The target is a ketosteroid isomerase homolog from Ohtaekwangia: MSTQDETQAINTLIDEYGKALNTADSQSIIDLYSDEGLFFPNHYRTINKHHLISKSGTFLKNNHFSIVFEIKDVVANGEFAFVQSTSTTTVRNLEEEKGVTKTSRDLFVLRKEQNLWKIYRYIFNDMHK

The starting binder is an 81-residue miniprotein: SDEEVEDALMQKYGRVRTLSGRVDALIEAGNPKAEAVAKLNDKVIAFMSALSEIDAAVIKAGLPKLKKMLDVLRAEIEKAE

Modelled complex:
Amino acid sequence: MSTQDETQAINTLIDEYGKALNTADSQSIIDLYSDEGLFFPNHYRTINKHHLISKSGTFLKNNHFSIVFEIKDVVANGEFAFVQSTSTTTVRNLEEEKGVTKTSRDLFVLRKEQNLWKIYRYIFNDMHK
Amino acid sequence: SDEEVEDALMQKYGRVRTLSGRVDALIEAGNPKAEAVAKLNDKVIAFMSALSEIDAAVIKAGLPKLKKMLDVLRAEIEKAE
Repeated sequence: MSTQDETQAINTLIDEYGKALNTADSQSIIDLYSDEGLFFPNHYRTINKHHLISKSGTFLKNNHFSIVFEIKDVVANGEFAFVQSTSTTTVRNLEEEKGVTKTSRDLFVLRKEQNLWKIYRYIFNDMHK
Repeated sequence: SDEEVEDALMQKYGRVRTLSGRVDALIEAGNPKAEAVAKLNDKVIAFMSALSEIDAAVIKAGLPKLKKMLDVLRAEIEKAE
């Protein structure tokens, strides 16, 4: 695959992840992560794939979650890729009457597994405007 | 179970993120109570973050306090809004 083809495949992965989050599709979320994949939420413990398996869909629905990723940079080198993005999320926990919009900066480390890109590490932190 | 306790904490995390965003809006608006509400929000975040790093037994013991802190934070946000 050319570098341009790899960048396109990586963009597709990020788009699929956003769609899976926006539809609370736990199976698609899990399938996009490496078996050794880790998620690093802001101010919360690291979450591994086993913790994502049955719970992400309920969490996303209970918080009325939506997200849009804006990719800023993609670097692929061999079996690893690095994606820098920003994200805009909306969230309203089911115990709250008001929702909010938040902005974050993201770093994805992707690993190519059996010729498919997988999320190996994903971290974000909140941004102030 | 340990899983149920961890799920309960994760649901509280969702509430923390929601209320934190309302605090951010008070700050952006220059609200006169924003600084005091933000200090309370920082304490909620620190407590929740510490609970997330610990085992399920400790999380279970801390969940009632986290809920109370969140209820107080929401009340203070509403007073400012």

On the target, the site includes a loop from Pro41 to Arg45, a helical stretch bearing Lys55, Phe59 and Asn62, and a region from Val91 to Lys102 with acidic Glu95 and Glu96 in its loop. The binder meets it mostly through its first and second helices.

All structures and outcomes here come from computer prediction, not from measurement. Each step makes two changes to the reference, the best design so far, and these carry forward only when the variant becomes the new reference.

## Step 1: Glu3Asp and Thr18Ile

The Glu3Asp, Thr18Ile variant is predicted to bind about as well as the reference, which stays. Asp3 trades a salt bridge to target Lys55 for a backbone hydrogen bond. Ile18 lacks the hydroxyl with which threonine bonds to the target's Asn93 backbone, but packs more widely, reaching Val91 and Val100. Binder Gln11 also loses its hydrogen bonds, so added packing may simply offset lost polar contacts.

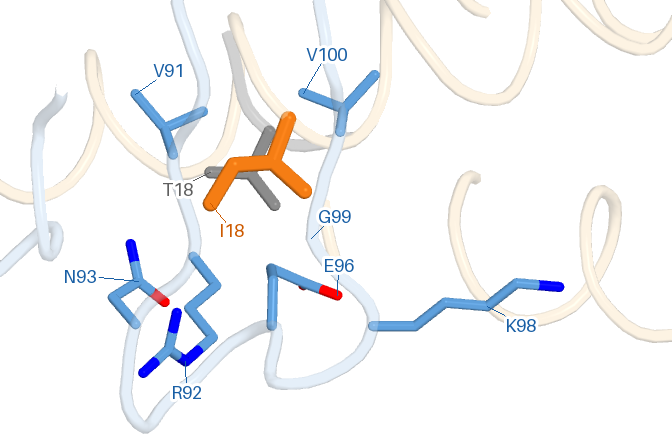
Thr18Ile near target Val91, Asn93, Glu96 and Val100, with the old side chain gray, the new one orange and target residues blue. Throughout, dashed lines are the polar contacts of just the one model drawn; the text follows the consensus of the predictions, so the two can differ.

## Step 2: Gly14Asn and Arg17Asp

With Gly14Asn and Arg17Asp, the design is expected to be a far weaker binder. No reliable complex emerges, leaving only the old contacts to reason from. Gly14 sits just against target Phe59, Asn63, Val91 and Asn93, where a side chain might not fit. Arg17 pairs with target Asp126, which an aspartate could repel. Either change could be responsible.

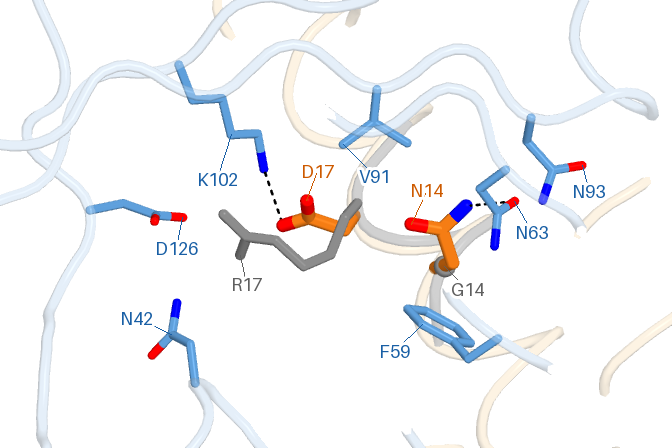
Gly14Asn and Arg17Asp with target Phe59, Asn63, Asn93, Lys102 and Asp126.

## Step 3: Asp7Glu and Leu51Tyr

Relative to the reference, Asp7Glu with Leu51Tyr makes the predicted interaction neither stronger nor weaker. Glu7 preserves the charge, the packing and the salt bridge to target Lys55. In the second helix, Leu51 only grazes target Arg45, and tyrosine finds no lasting partner. Neither change is kept.

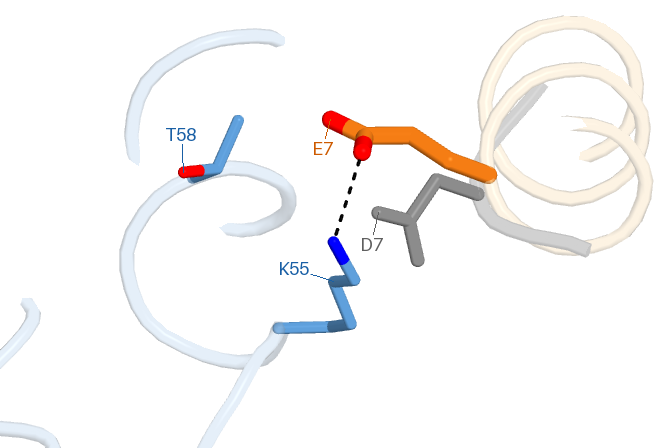
Asp7Glu beside target Lys55 and Thr58.

## Step 4: Glu6Asp and Arg17Phe

Glu6Asp and Arg17Phe leave the binder's modelled hold on the target looser. Asp6 retains the salt bridge to target Arg45. Phe17 packs against target Thr89, Val91 and Lys102, but gives up arginine's bridge to Asp126 and its contact with Phe124. A rigid ring may fit poorly here, although the binder's Glu3 and Asp7 also lose some contact with target Lys55.

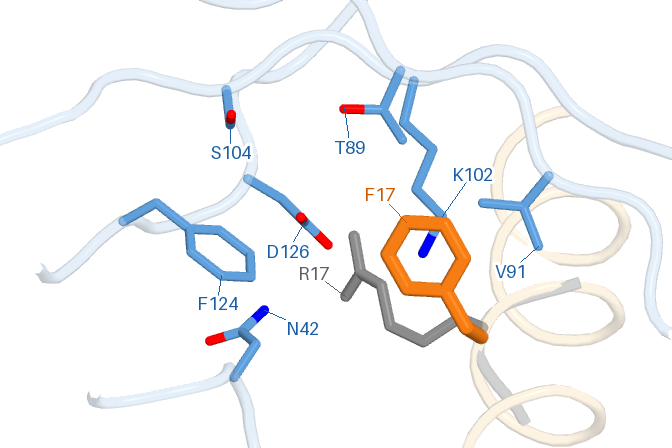
Arg17Phe among target Thr89, Val91, Lys102, Phe124 and Asp126.

## Step 5: Arg15Glu and Ser49His

Prediction places Arg15Glu with Ser49His far below the reference, with no dependable binding arrangement. Arg15 ordinarily forms salt bridges with target Glu95 and Glu96, so glutamate would turn attraction into repulsion. That is a plausible cause, but histidine could also crowd the spot where the small Ser49 rests on target His43.

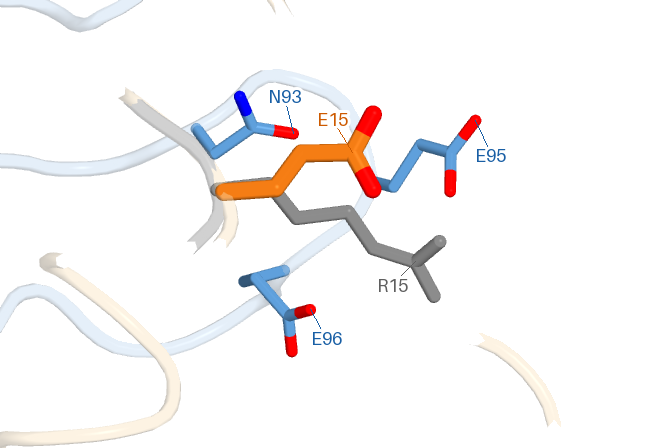
Arg15Glu facing target Asn93, Glu95 and Glu96.

## Step 6: Glu3Asp and Ile59Ala

For Glu3Asp with Ile59Ala, the computed result is a loss in binding. This time Asp3 keeps the salt bridge to target Lys55. Ile59, in the binder's third helix, only brushes target Arg45, and alanine has no regular contact. Since Glu3Asp also appears in the neutral first step, suspicion falls on Ala59, perhaps through poorer packing within the binder; the direct contacts explain little.

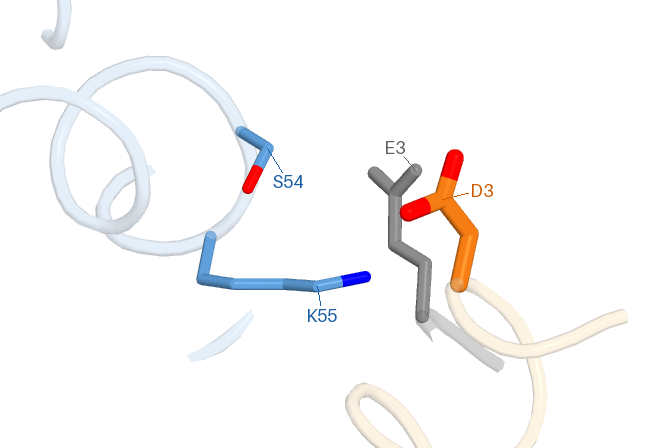
Glu3Asp next to target Ser54 and Lys55.

## Step 7: Arg17Met and Ala25Glu

The Arg17Met, Ala25Glu variant is predicted to be a better binder and becomes the reference. Arg17 bridges to target Asp126 but also lies near positively charged Lys102. Methionine gives up both interactions and packs on target Phe59. Glu25 reaches target Val100, where alanine has no stable contact. A flexible, neutral chain may fit position 17 better than a charge or a rigid ring, though the gain belongs to the pair.

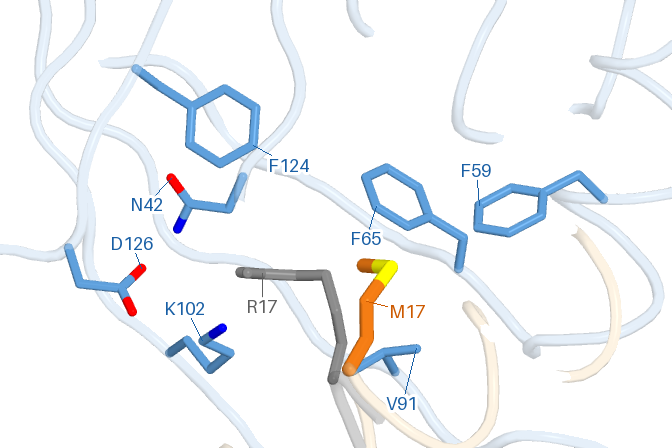
Arg17Met with target Phe59, Val91, Lys102 and Asp126.

## Step 8: Glu25Arg and Glu81His

Carrying Glu25Arg and Glu81His, the design is a weaker binder than the new reference in the model. Arg25 exchanges packing on target Val100 for a hydrogen bond to the Thr101 backbone, while His81, at the binder's end, loses the salt bridge to target Lys98. Removing two acids and adding a base near this lysine may be unfavorable. Binder Met17 also leaves target Phe59.

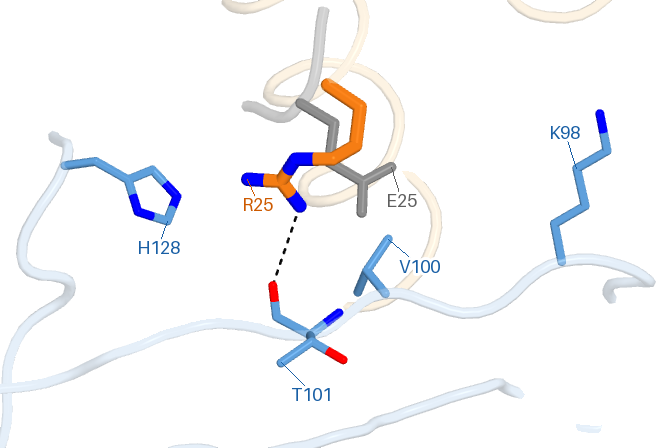
Glu25Arg near target Lys98, Val100 and Thr101.

## Step 9: Thr18Leu and Leu19His

Together, Thr18Leu and Leu19His make the predicted interaction much weaker. Leu18 still packs on target Glu96 but cannot hydrogen-bond to the Asn93 backbone, and His19 largely loses leucine's contact with Glu96. Isoleucine forfeits the same bond in step 1 without a net penalty, so the likelier problem is leucine's lack of compensating packing, the histidine, or both.

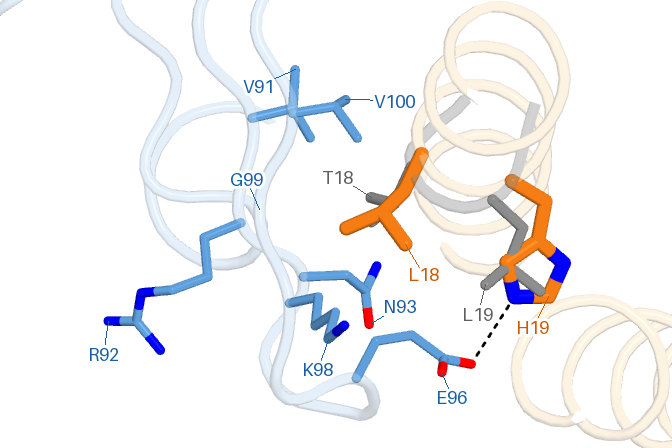
Thr18Leu and Leu19His along target Val91, Asn93, Glu96 and Val100.

## Step 10: Met48Tyr and Ile54Phe

Met48Tyr and Ile54Phe loosen the modelled hold considerably. Tyr48 packs on target Tyr44 as methionine does, and Phe54 retains the backbone hydrogen bond to target Arg45, so these contacts do not explain the drop. The bulkier rings might shift how the helices sit, which would fit binder Met17 moving from target Phe59 to Val91.

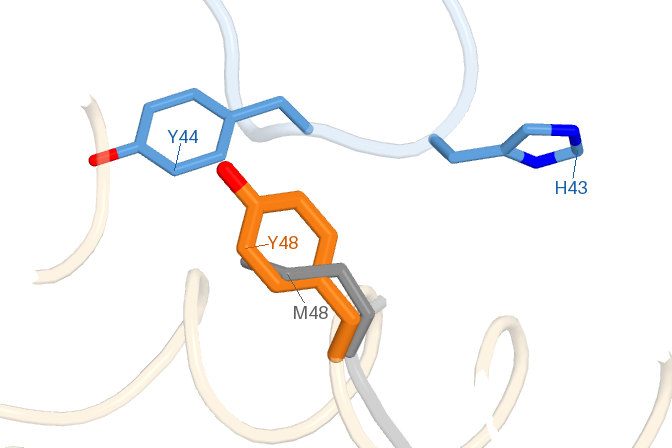
Met48Tyr beside target His43 and Tyr44.

## Step 11: Leu9Val and Ile27Ala

Leu9Val with Ile27Ala comes out level with the reference in predicted binding and is not kept. The shorter Val9 still reaches target Tyr44, and neither residue at position 27 has a consistent target contact. A smaller hydrophobic side chain appears sufficient at position 9.

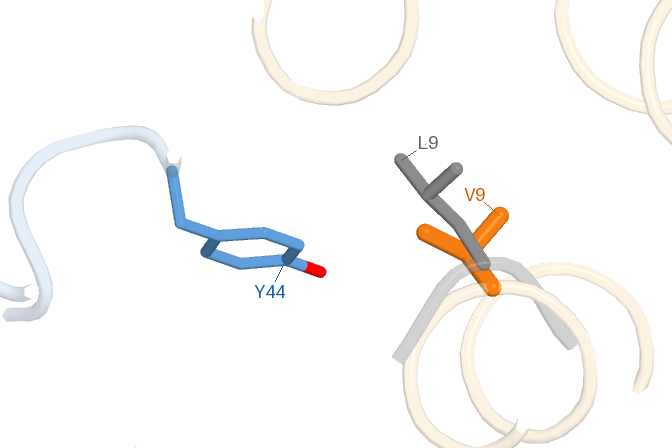
Leu9Val against target Tyr44.

## Step 12: Asp7Ser and Ile45Val

Asp7Ser with Ile45Val makes little difference to predicted complex formation, so the reference stands. Ser7 loses the salt bridge to target Lys55, while binder Val45 maintains isoleucine's packing on target His43. The bridge seems dispensable, perhaps because binder Glu3 also pairs with that lysine.

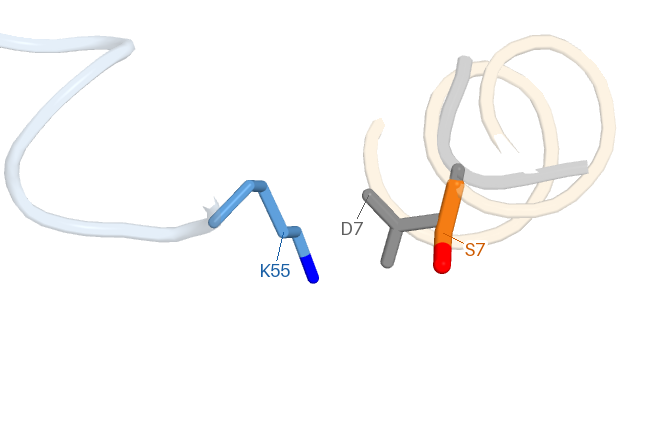
Asp7Ser near target Lys55.

## Step 13: Glu53Arg and Arg74Leu

The Glu53Arg, Arg74Leu variant is computed to be a far worse binder. Glu53 lies against target Arg45, whereas Arg53 makes no lasting contact, as might be expected of like charges. Leu74, in the third helix, loses arginine's salt bridge to target Glu96 and its hydrogen bond to the Glu95 backbone. Both changes spoil a charge match, and their shares cannot be separated.

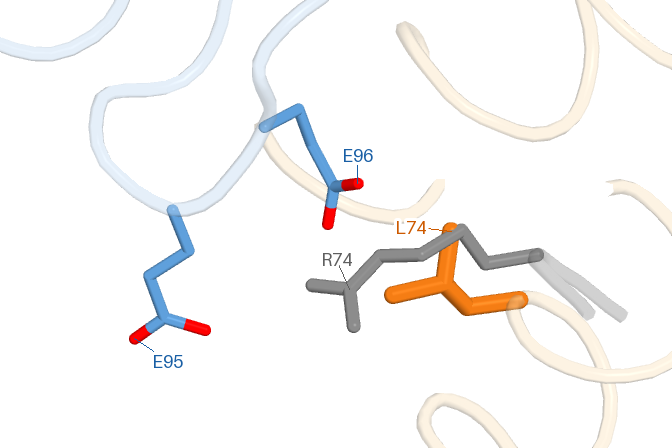
Arg74Leu opposite target Glu95 and Glu96.

## Step 14: Arg15Tyr and Met48Trp

With Arg15Tyr and Met48Trp, the design is again predicted to be a much weaker binder. Tyr15 hardly reaches target Asn93, Glu95 and Glu96, and the salt bridge at this position disappears. Trp48 adds packing and a hydrogen bond with target His43, but binder Tyr13 loses its packing on target Asn42 and Tyr44. A large ring may gain contacts while displacing a neighbor.

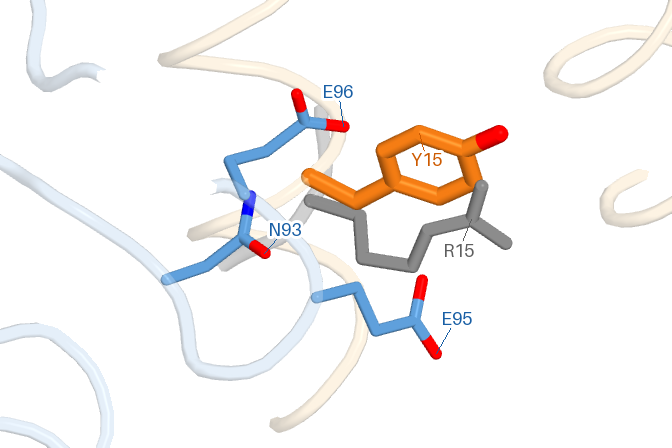
Arg15Tyr with target Asn93, Glu95 and Glu96.

## Step 15: Gln11Met and Phe47Tyr

Gln11Met with Phe47Tyr strengthens the predicted interaction, and this variant becomes the reference. Met11 replaces glutamine's hydrogen bond to target Asn62 with packing on Asn62 and Glu95, and keeps the backbone hydrogen bond to Asn93. Even polar residues offer carbon atoms for a methionine to lie against. Position 47 stays clear of the target, making Met11 the likelier contributor, though Tyr47 could act through the binder's fold.

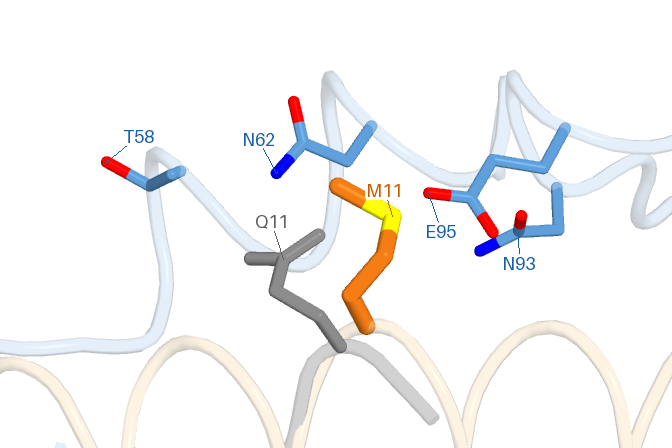
Gln11Met among target Thr58, Asn62, Asn93 and Glu95.

## Step 16: Glu25Tyr and Glu81Gly

Glu25Tyr and Glu81Gly leave the modelled hold about as it was and are not carried forward. Glu25 now only skims target Val100 and Thr101, and tyrosine has no regular contact. Gly81 loses the bridge to target Lys98, but binder Glu78 takes it over. Neither replaced acid seems essential, which hints that the loss in step 8 has more to do with the residues introduced there.

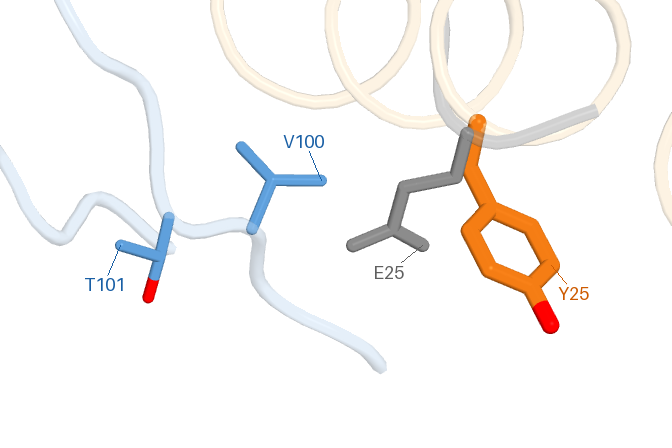
Glu25Tyr near target Val100 and Thr101.

## Step 17: Gly14Ser and Glu53Lys

The prediction puts Gly14Ser with Glu53Lys far below the reference. Ser14 gains packing on target Phe59 and hydrogen bonds to Asn63 and Asn93, yet even this small side chain may crowd a close approach. Lys53 keeps only slight contact with target Arg45, whose charge it shares. Both changes echo earlier heavy losses, and neither is isolated.

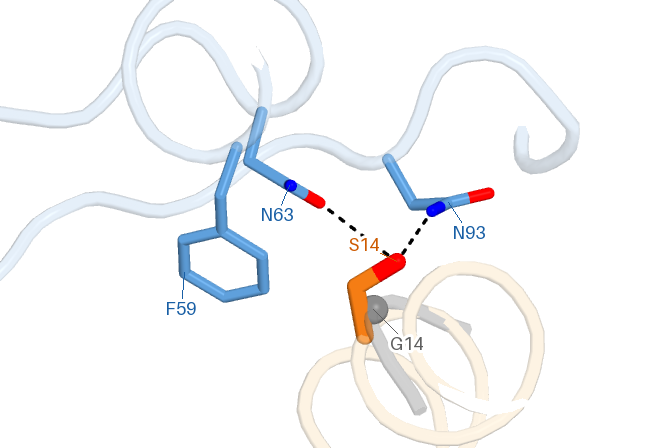
Gly14Ser beside target Phe59, Asn63 and Asn93.

## The resulting design

The best design overall is the reference from step 15: SDEEVEDALMMKYGRVMTLSGRVDELIEAGNPKAEAVAKLNDKVIAYMSALSEIDAAVIKAGLPKLKKMLDVLRAEIEKAE

It carries Gln11Met, Arg17Met, Ala25Glu and Phe47Tyr. Its predicted binding is far better than that of the starting design, and its interface is modelled with confidence.

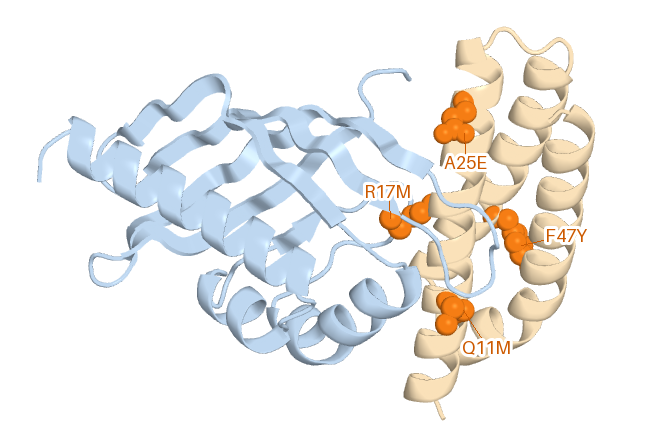
The whole final complex, with the target pale blue, the binder pale orange and the side chains that differ from the start as orange spheres.

## What this target wants from a binder

Because changes come in pairs, preferences at single positions remain inferences. The predictions favor a first helix with flexible, nonpolar methionines at position 11, against target Asn62 and Glu95, and at position 17, against target Phe59. Between them, they favor keeping Gly14 free of a side chain. Binder Met10 and Tyr13, never varied, also cover Phe59.

At the target's acidic loop, the favored arrangement has binder Arg15 and Arg74 paired with Glu96, supported by Thr18 and Leu19. At the target's His43 to Arg45, it has moderately sized hydrophobic residues at binder positions 9, 45 and 48, a small Ser49, and Glu53 beside the arginine. Binder positions 7, 25, 27 and 81 appear more forgiving.

The predictions argue against removing either arginine from the acidic loop, placing a positive charge at position 53, adding a side chain at 14, or putting aromatic rings at 17 or 48. Extra contacts alone are a poor guide, since several variants gain them and are still predicted to bind less well.